Replacements in a nanobody designed against a DUF4926 protein

The target is a DUF4926 domain-containing protein from Cyanobacteriota, or possibly one domain of it. Its site consists mostly of beta strands, with small parts of loops and a helix.

Target sequence: MSKKIKIGEQVTLVENLPDLGLFRGQVGTVVQEYEPGVYDVEFRFLSGRDQLIVTTLRSGMLMPLHPVKR

Starting nanobody: QVQLVESGGGLVQAGGSLRLACIASGRTSSDYNMAWFRQAPGKEREFVAAILRRSSYSYYGESVKGRFTISRDNAKNTVYLQMNRLKPEDTAVYFCAADPLKIMILLDENGYDFWGQGTQVTVSS

Every structure and every verdict on binding here comes from a computed prediction, not a measurement. Residues are numbered sequentially along each chain, not by an antibody scheme. Replacements are always in the nanobody, and each variant is compared with the current lead, initially the starting design.

Q: The starting design has no reliable pose, so its contacts are unknown. What follows from S55→T and Y57→T in CDR2, with I105→T and L107→M in CDR3?

A: The set is computed to be unfavorable, and the starting design stays. The variant cannot be placed reliably either, so no contacts explain the decline.

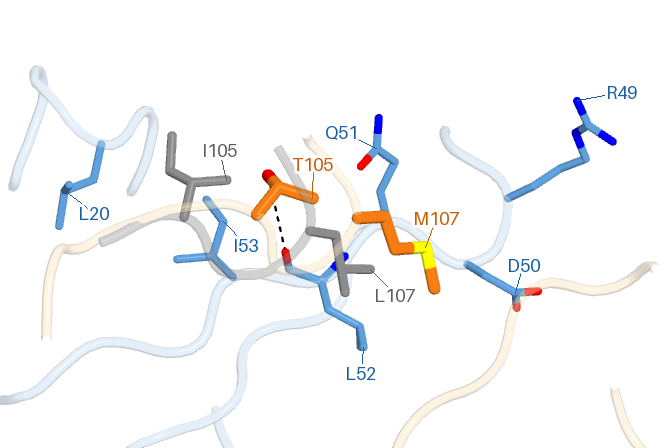
I105→T and L107→M near target D50, Q51, L52 and I53, with old side chains gray, new ones orange and target residues blue. Dashes in these pictures mark polar contacts in a single prediction; the discussion ignores those that don't recur across predictions.

Q: Again with no known contacts to go on, how do K102→P, M104→V and L107→N in CDR3 fare?

A: They are predicted to be neutral and are not kept. A defined pose does appear: the backbones of P102 and V104 hydrogen-bond to those of target T56 and V54, as in strand pairing. N107 bonds to the backbone of target D50 and L52.

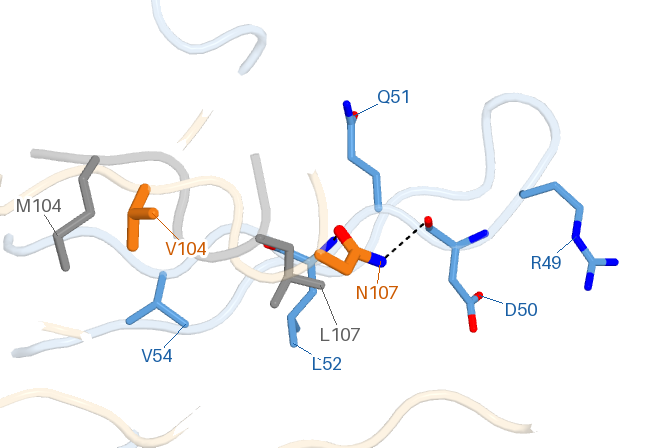
M104→V and L107→N beside target D50, Q51, L52 and V54.

Q: What if the unplaced starting design takes L107→N together with Y57→W and Y59→W in CDR2?

A: This is predicted to be beneficial, and the variant becomes the current lead. W57 lies against target I7 and V31, while W59 hydrogen-bonds to target E42 and covers target L52 and V54. N107 again bonds to the target backbone. Plausibly the asparagine positions CDR3 while the broad indole rings bury nonpolar surface, though no replacement is isolated.

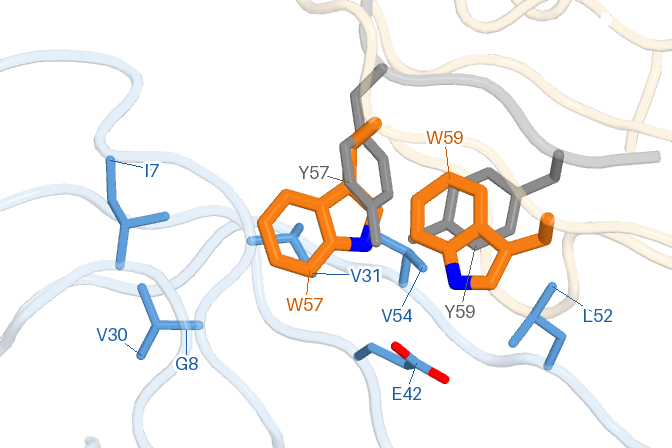
Y59→W and Y57→W among target I7, V31, E42, L52 and V54.

Q: Besides those tryptophan contacts, R54 rests on target Y34, and L106 pairs with the backbone of target L52 and touches target L52 and V54. What do R54→Y, W57→M, W59→L and L106→V do?

A: They are computed to be strongly unfavorable and are dropped. No dependable pose remains. Losing both large rings may contribute, but the other replacements could too.

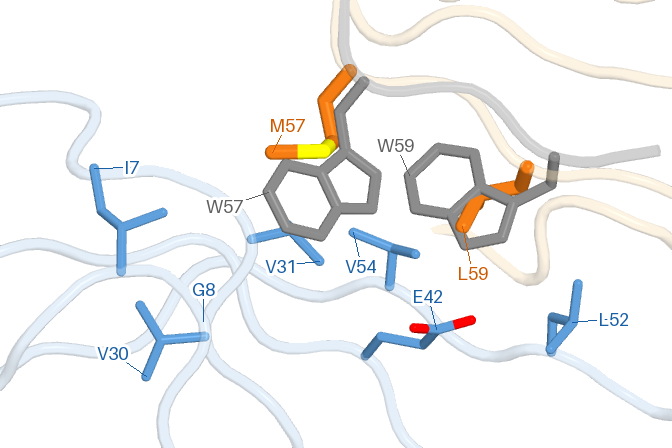
W59→L and W57→M with target I7, V31, E42, L52 and V54.

Q: K102 has no lasting contact, I103 only grazes target V54 and T55, and L106 sits on target L52 and V54. How do K102→S, I103→Y and L106→I compare?

A: The trio is computed to be favorable and is carried forward. S102 pairs backbone to backbone with target T56. Y103 lies on target L20, I53 and T55 and bonds to the L20 backbone, while I106 keeps the pairing with target L52. Longer strand pairing and fuller cover of a nonpolar patch may both help.

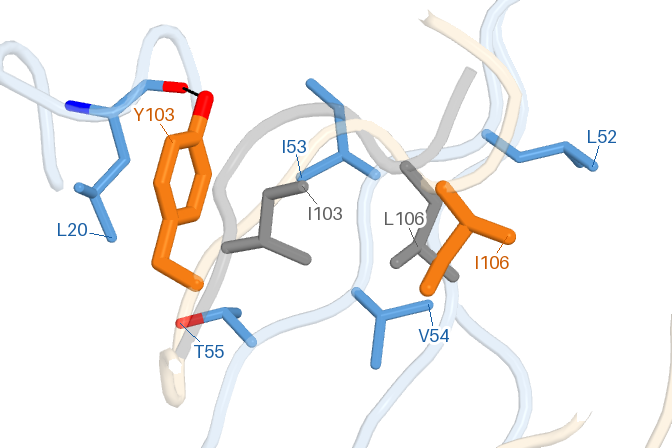
I103→Y and L106→I against target L20, L52, I53, V54 and T55.

Q: N33 in CDR1, S58 in CDR2 and P100 in CDR3 make no steady contact, and M104 pairs with the backbone of target V54. What comes of N33→T, S58→T, P100→E and M104→L?

A: All four enter the current lead, since together they are predicted to be beneficial. L104 keeps the backbone bond and the others still lack steady partners, so the contacts leave the gain unexplained.

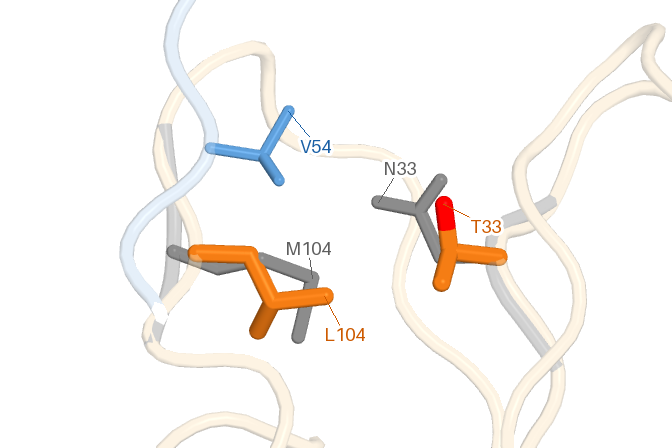
M104→L and N33→T, shown with target V54.

Q: W57 touches target V31, W59 meets target E42, L52 and V54, and Y103 covers target L20, I53 and T55. What is the effect of W57→K, W59→Y and Y103→F?

A: It is predicted to be deleterious, and the current lead stands. K57 still reaches target V31 and F103 covers the same patch. Y59 keeps the bond to target E42 but leaves target V54. Smaller side chains at 57 and 59 may bury less surface, although F103 could share the blame.

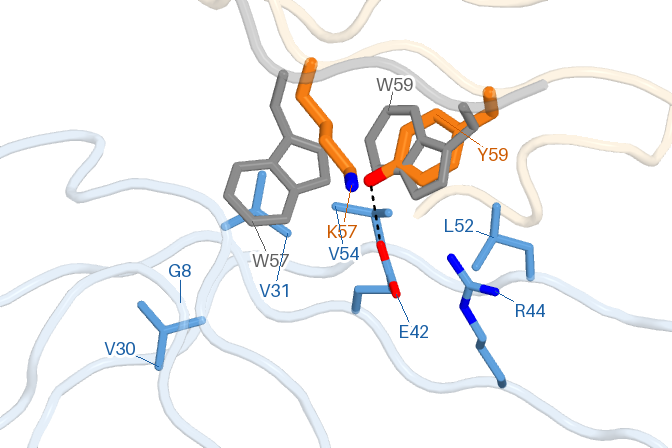
W59→Y and W57→K near target V31, E42, L52 and V54.

Q: The tryptophans have those same partners, and I105 lies against target Q51. What about W57→Y, W59→Y and I105→S?

A: This variant is computed to be strongly unfavorable and is set aside. The tyrosines keep the tryptophans' partners, but S105 only skims target L52 and I53, and N107 loses its contact with target Q51. Serine may be too small and polar to support this end of CDR3.

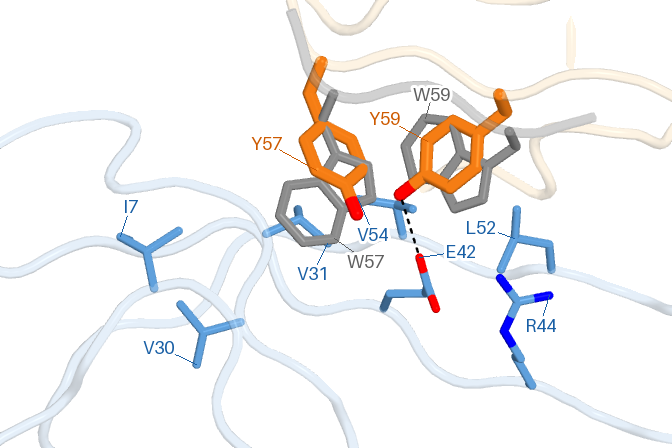
W59→Y and W57→Y beside target I7, V31, E42, L52 and V54.

Q: Binder L52 in CDR2 touches target V31 and Q32. Its neighbor R53 forms a salt bridge with target D40, bonds to target Q32 and T56, and leans on target Y34. L104 and I106 pair with the target strand. How do L52→F, R53→H, L104→P and I106→R fare?

A: They are predicted to be severely deleterious and are discarded. The pose becomes uncertain, leaving only chemical inference. Proline lacks the backbone NH used in strand pairing, histidine is shorter than arginine and mostly uncharged, and R106 would bring charge to a nonpolar surface.

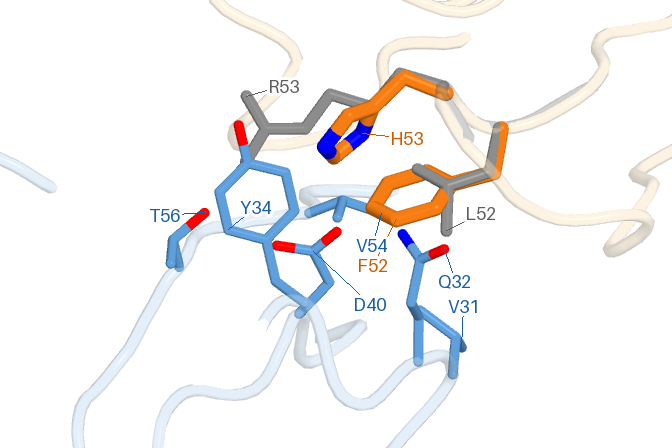
L52→F and R53→H laid onto the current lead's pose, with target V31, Q32, Y34, D40 and T56.

Q: R53 bridges to target D40, R54 bonds to and rests on target Y34, and I106 covers target L52 and V54. What happens with R53→K, R54→L and I106→G?

A: The combination is computed to be highly unfavorable and is not adopted. It has no trustworthy pose. Glycine may loosen the paired strand and uncover nonpolar surface, and losing the arginines could disrupt CDR2's polar contacts.

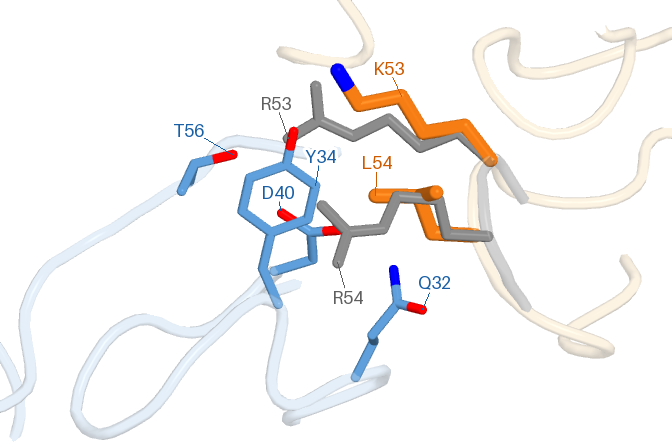
R53→K and R54→L laid onto the current lead's pose, with target Q32, Y34, D40 and T56.

Q: S56 in CDR2 has no steady partner, W57 and W59 span target V31, E42, L52 and V54, and L104 pairs with target V54. What do S56→D, W57→Y, W59→Y and L104→I bring?

A: The change is predicted to be deleterious, so the current lead remains. The tyrosines and I104 preserve the earlier contacts and D56 adds none, so no lost partner explains it. Every variant that gives up both tryptophans has declined, which suggests that ring size matters.

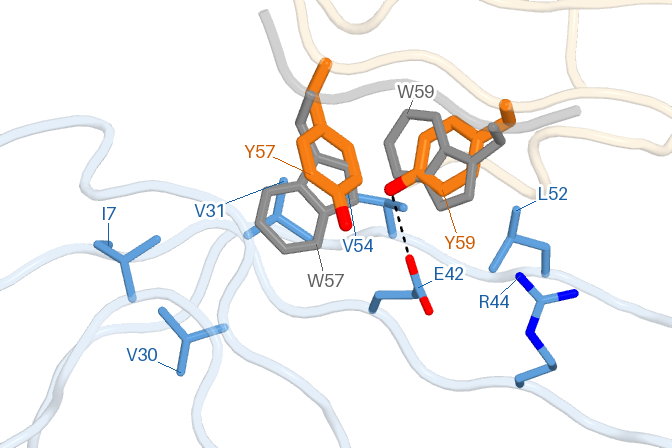
W59→Y and W57→Y with target I7, V31, E42, L52 and V54.

Q: Binder L52 touches target V31 and Q32, and R53 engages target Q32, Y34, D40 and T56. S102 pairs with target T56, and Y103 covers target L20, I53 and T55. How do L52→I, R53→K, S102→T and Y103→I compare?

A: They are computed to be strongly unfavorable and are left behind. Binder I52 adds a contact with target D40 and T102 stays paired, but K53 retains only the backbone bond to target Q32, and I103 reaches only target L20. Positive charge alone seems not to reproduce arginine's contacts, and the missing ring may add to the cost.

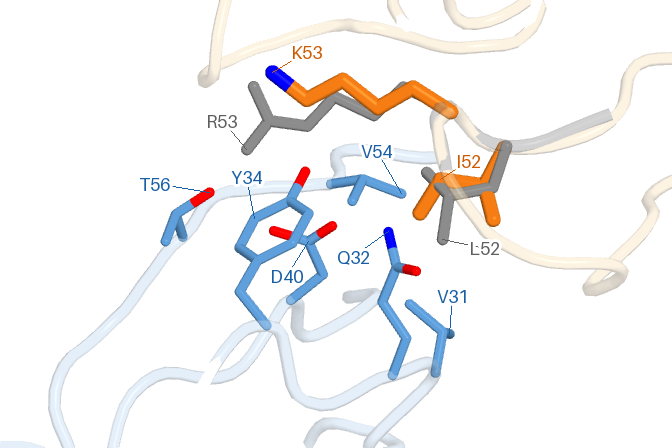
L52→I and R53→K among target V31, Q32, Y34, D40 and T56.

Q: L101 in CDR3 makes no lasting contact with the target. What does L101→D do alone?

A: It is predicted to be beneficial and joins the current lead. D101 has no steady partner either, and S102 loses a hydrogen bond to target T56 while keeping the backbone pairing. The contacts do not account for the gain; aspartate might suit the loop's shape or its exposure to water.

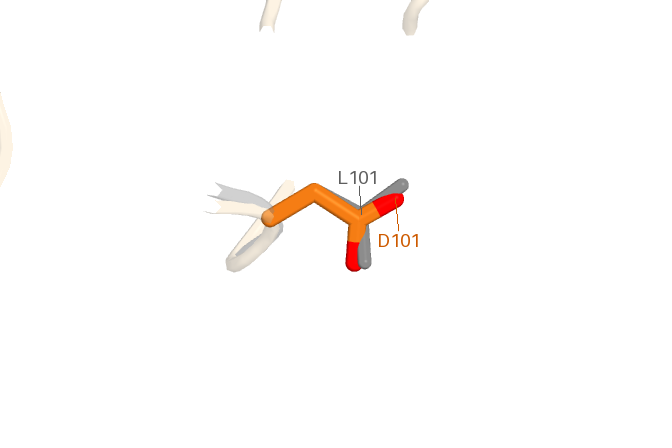
L101→D, with no target residue near enough to be drawn.

Q: S55 in CDR2 lightly brushes target V31 and Q32. What is the result of S55→L?

A: The replacement is computed to be strongly unfavorable, and serine stays. L55 presses on target Q32 and binder L52 gains a contact with target D40, so added contact need not mean improvement. A bulky nonpolar side chain may crowd this polar edge or shift the loop.

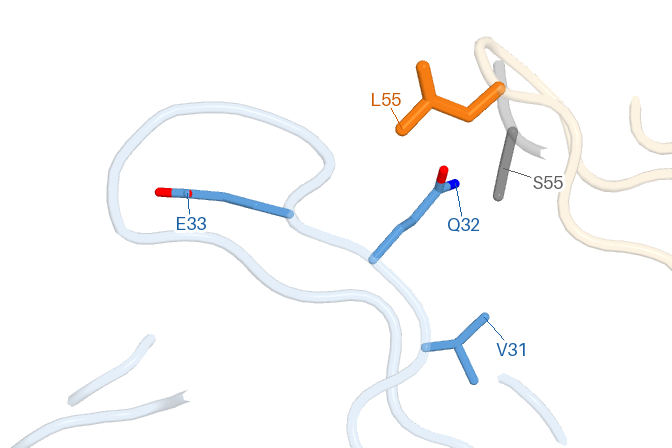
S55→L beside target V31, Q32 and E33.

Q: N107 hydrogen-bonds to the backbone of target D50 and L52 and lies against target Q51. How does N107→L fare?

A: It is predicted to be severely deleterious, and asparagine is retained. The nanobody can no longer be placed with confidence. Leucine is similar in size but its side chain cannot hydrogen-bond, which points to the amide as an anchor. This fits the appearance of a pose in both early variants carrying L107→N.

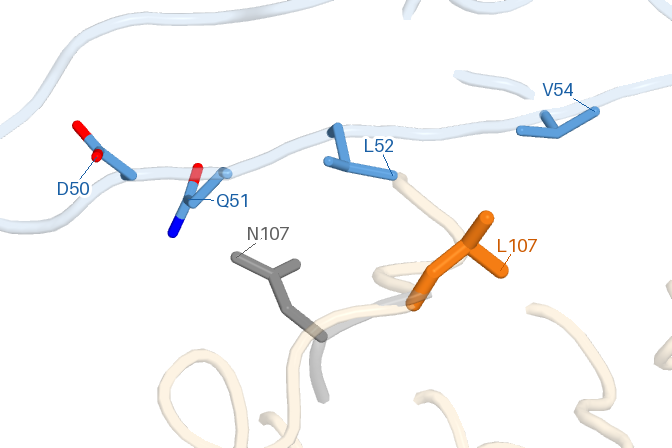
N107→L near target D50, Q51, L52 and V54.

Q: S30 in CDR1 and D113 in CDR3 lack steady contacts, while I105 touches target Q51 and I53. What follows from S30→D, I105→V and D113→S?

A: The set is predicted to be neutral and is not carried forward. V105 keeps both partners, and the other two still have none. A slightly smaller branched, nonpolar side chain appears sufficient at 105.

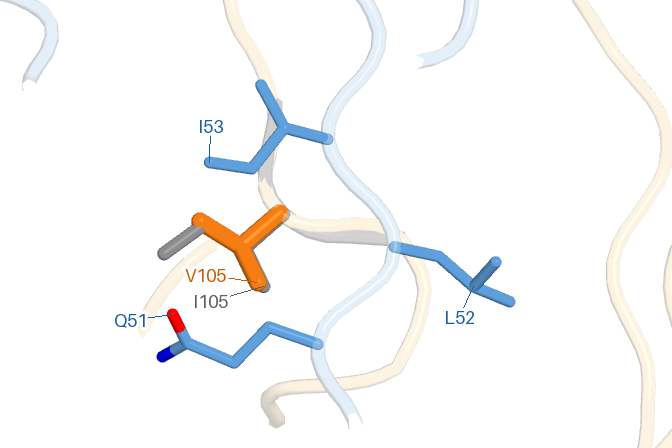
I105→V with target Q51, L52 and I53.

Q: S55 makes only glancing contact with target V31 and Q32. What does S55→A do?

A: Alanine is predicted to be neutral, leaving the current lead unchanged. A55 rests on target Q32. Taken with the leucine result, this suggests that small size matters more here than the hydroxyl.

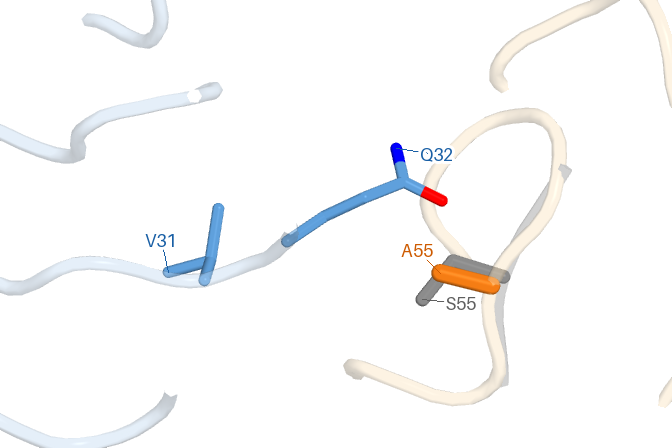
S55→A beside target V31 and Q32.

The best design overall is the one completed by L101→D. It also carries N33→T, Y57→W, S58→T, Y59→W, P100→E, K102→S, I103→Y, M104→L, L106→I and L107→N. It is computed to be far more favorable than the start, with moderate confidence in its predicted interface.

Final nanobody: QVQLVESGGGLVQAGGSLRLACIASGRTSSDYTMAWFRQAPGKEREFVAAILRRSSWTWYGESVKGRFTISRDNAKNTVYLQMNRLKPEDTAVYFCAADEDSYLIINDENGYDFWGQGTQVTVSS

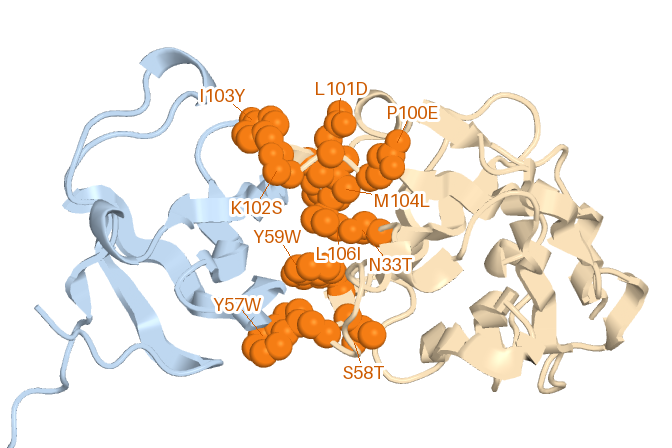
The whole final complex, with the target pale blue, the binder pale orange and side chains that differ from the start as orange spheres.

The predictions favor a CDR3 that runs alongside the target strand, with binder positions 102, 104 and 106 pairing through their backbones with target T56, V54 and L52. Asparagine at 107, bonded to the backbone of target D50 and L52, has the most direct support. Variants with several replacements suggest an aromatic ring at 103 over target L20, I53 and T55, and branched nonpolar side chains at 105 and 106. Aspartate is favored over leucine at 101, despite making no steady contact.

In CDR2, the predictions favor tryptophans at 57 and 59, the first on target I7 and V31 and the second at target E42 and L52. They also favor keeping leucine at 52 against target V31 and Q32, arginine at 53 for target D40, and arginine at 54 for target Y34, though none of these five positions is tested alone. Position 55 does best small, as serine or alanine. The clearest things to avoid are leucine at 55 or 107. Less certainly, the predictions argue against smaller side chains at 57 and 59, lysine at 53, serine at 105, and proline or glycine at 104 and 106, respectively.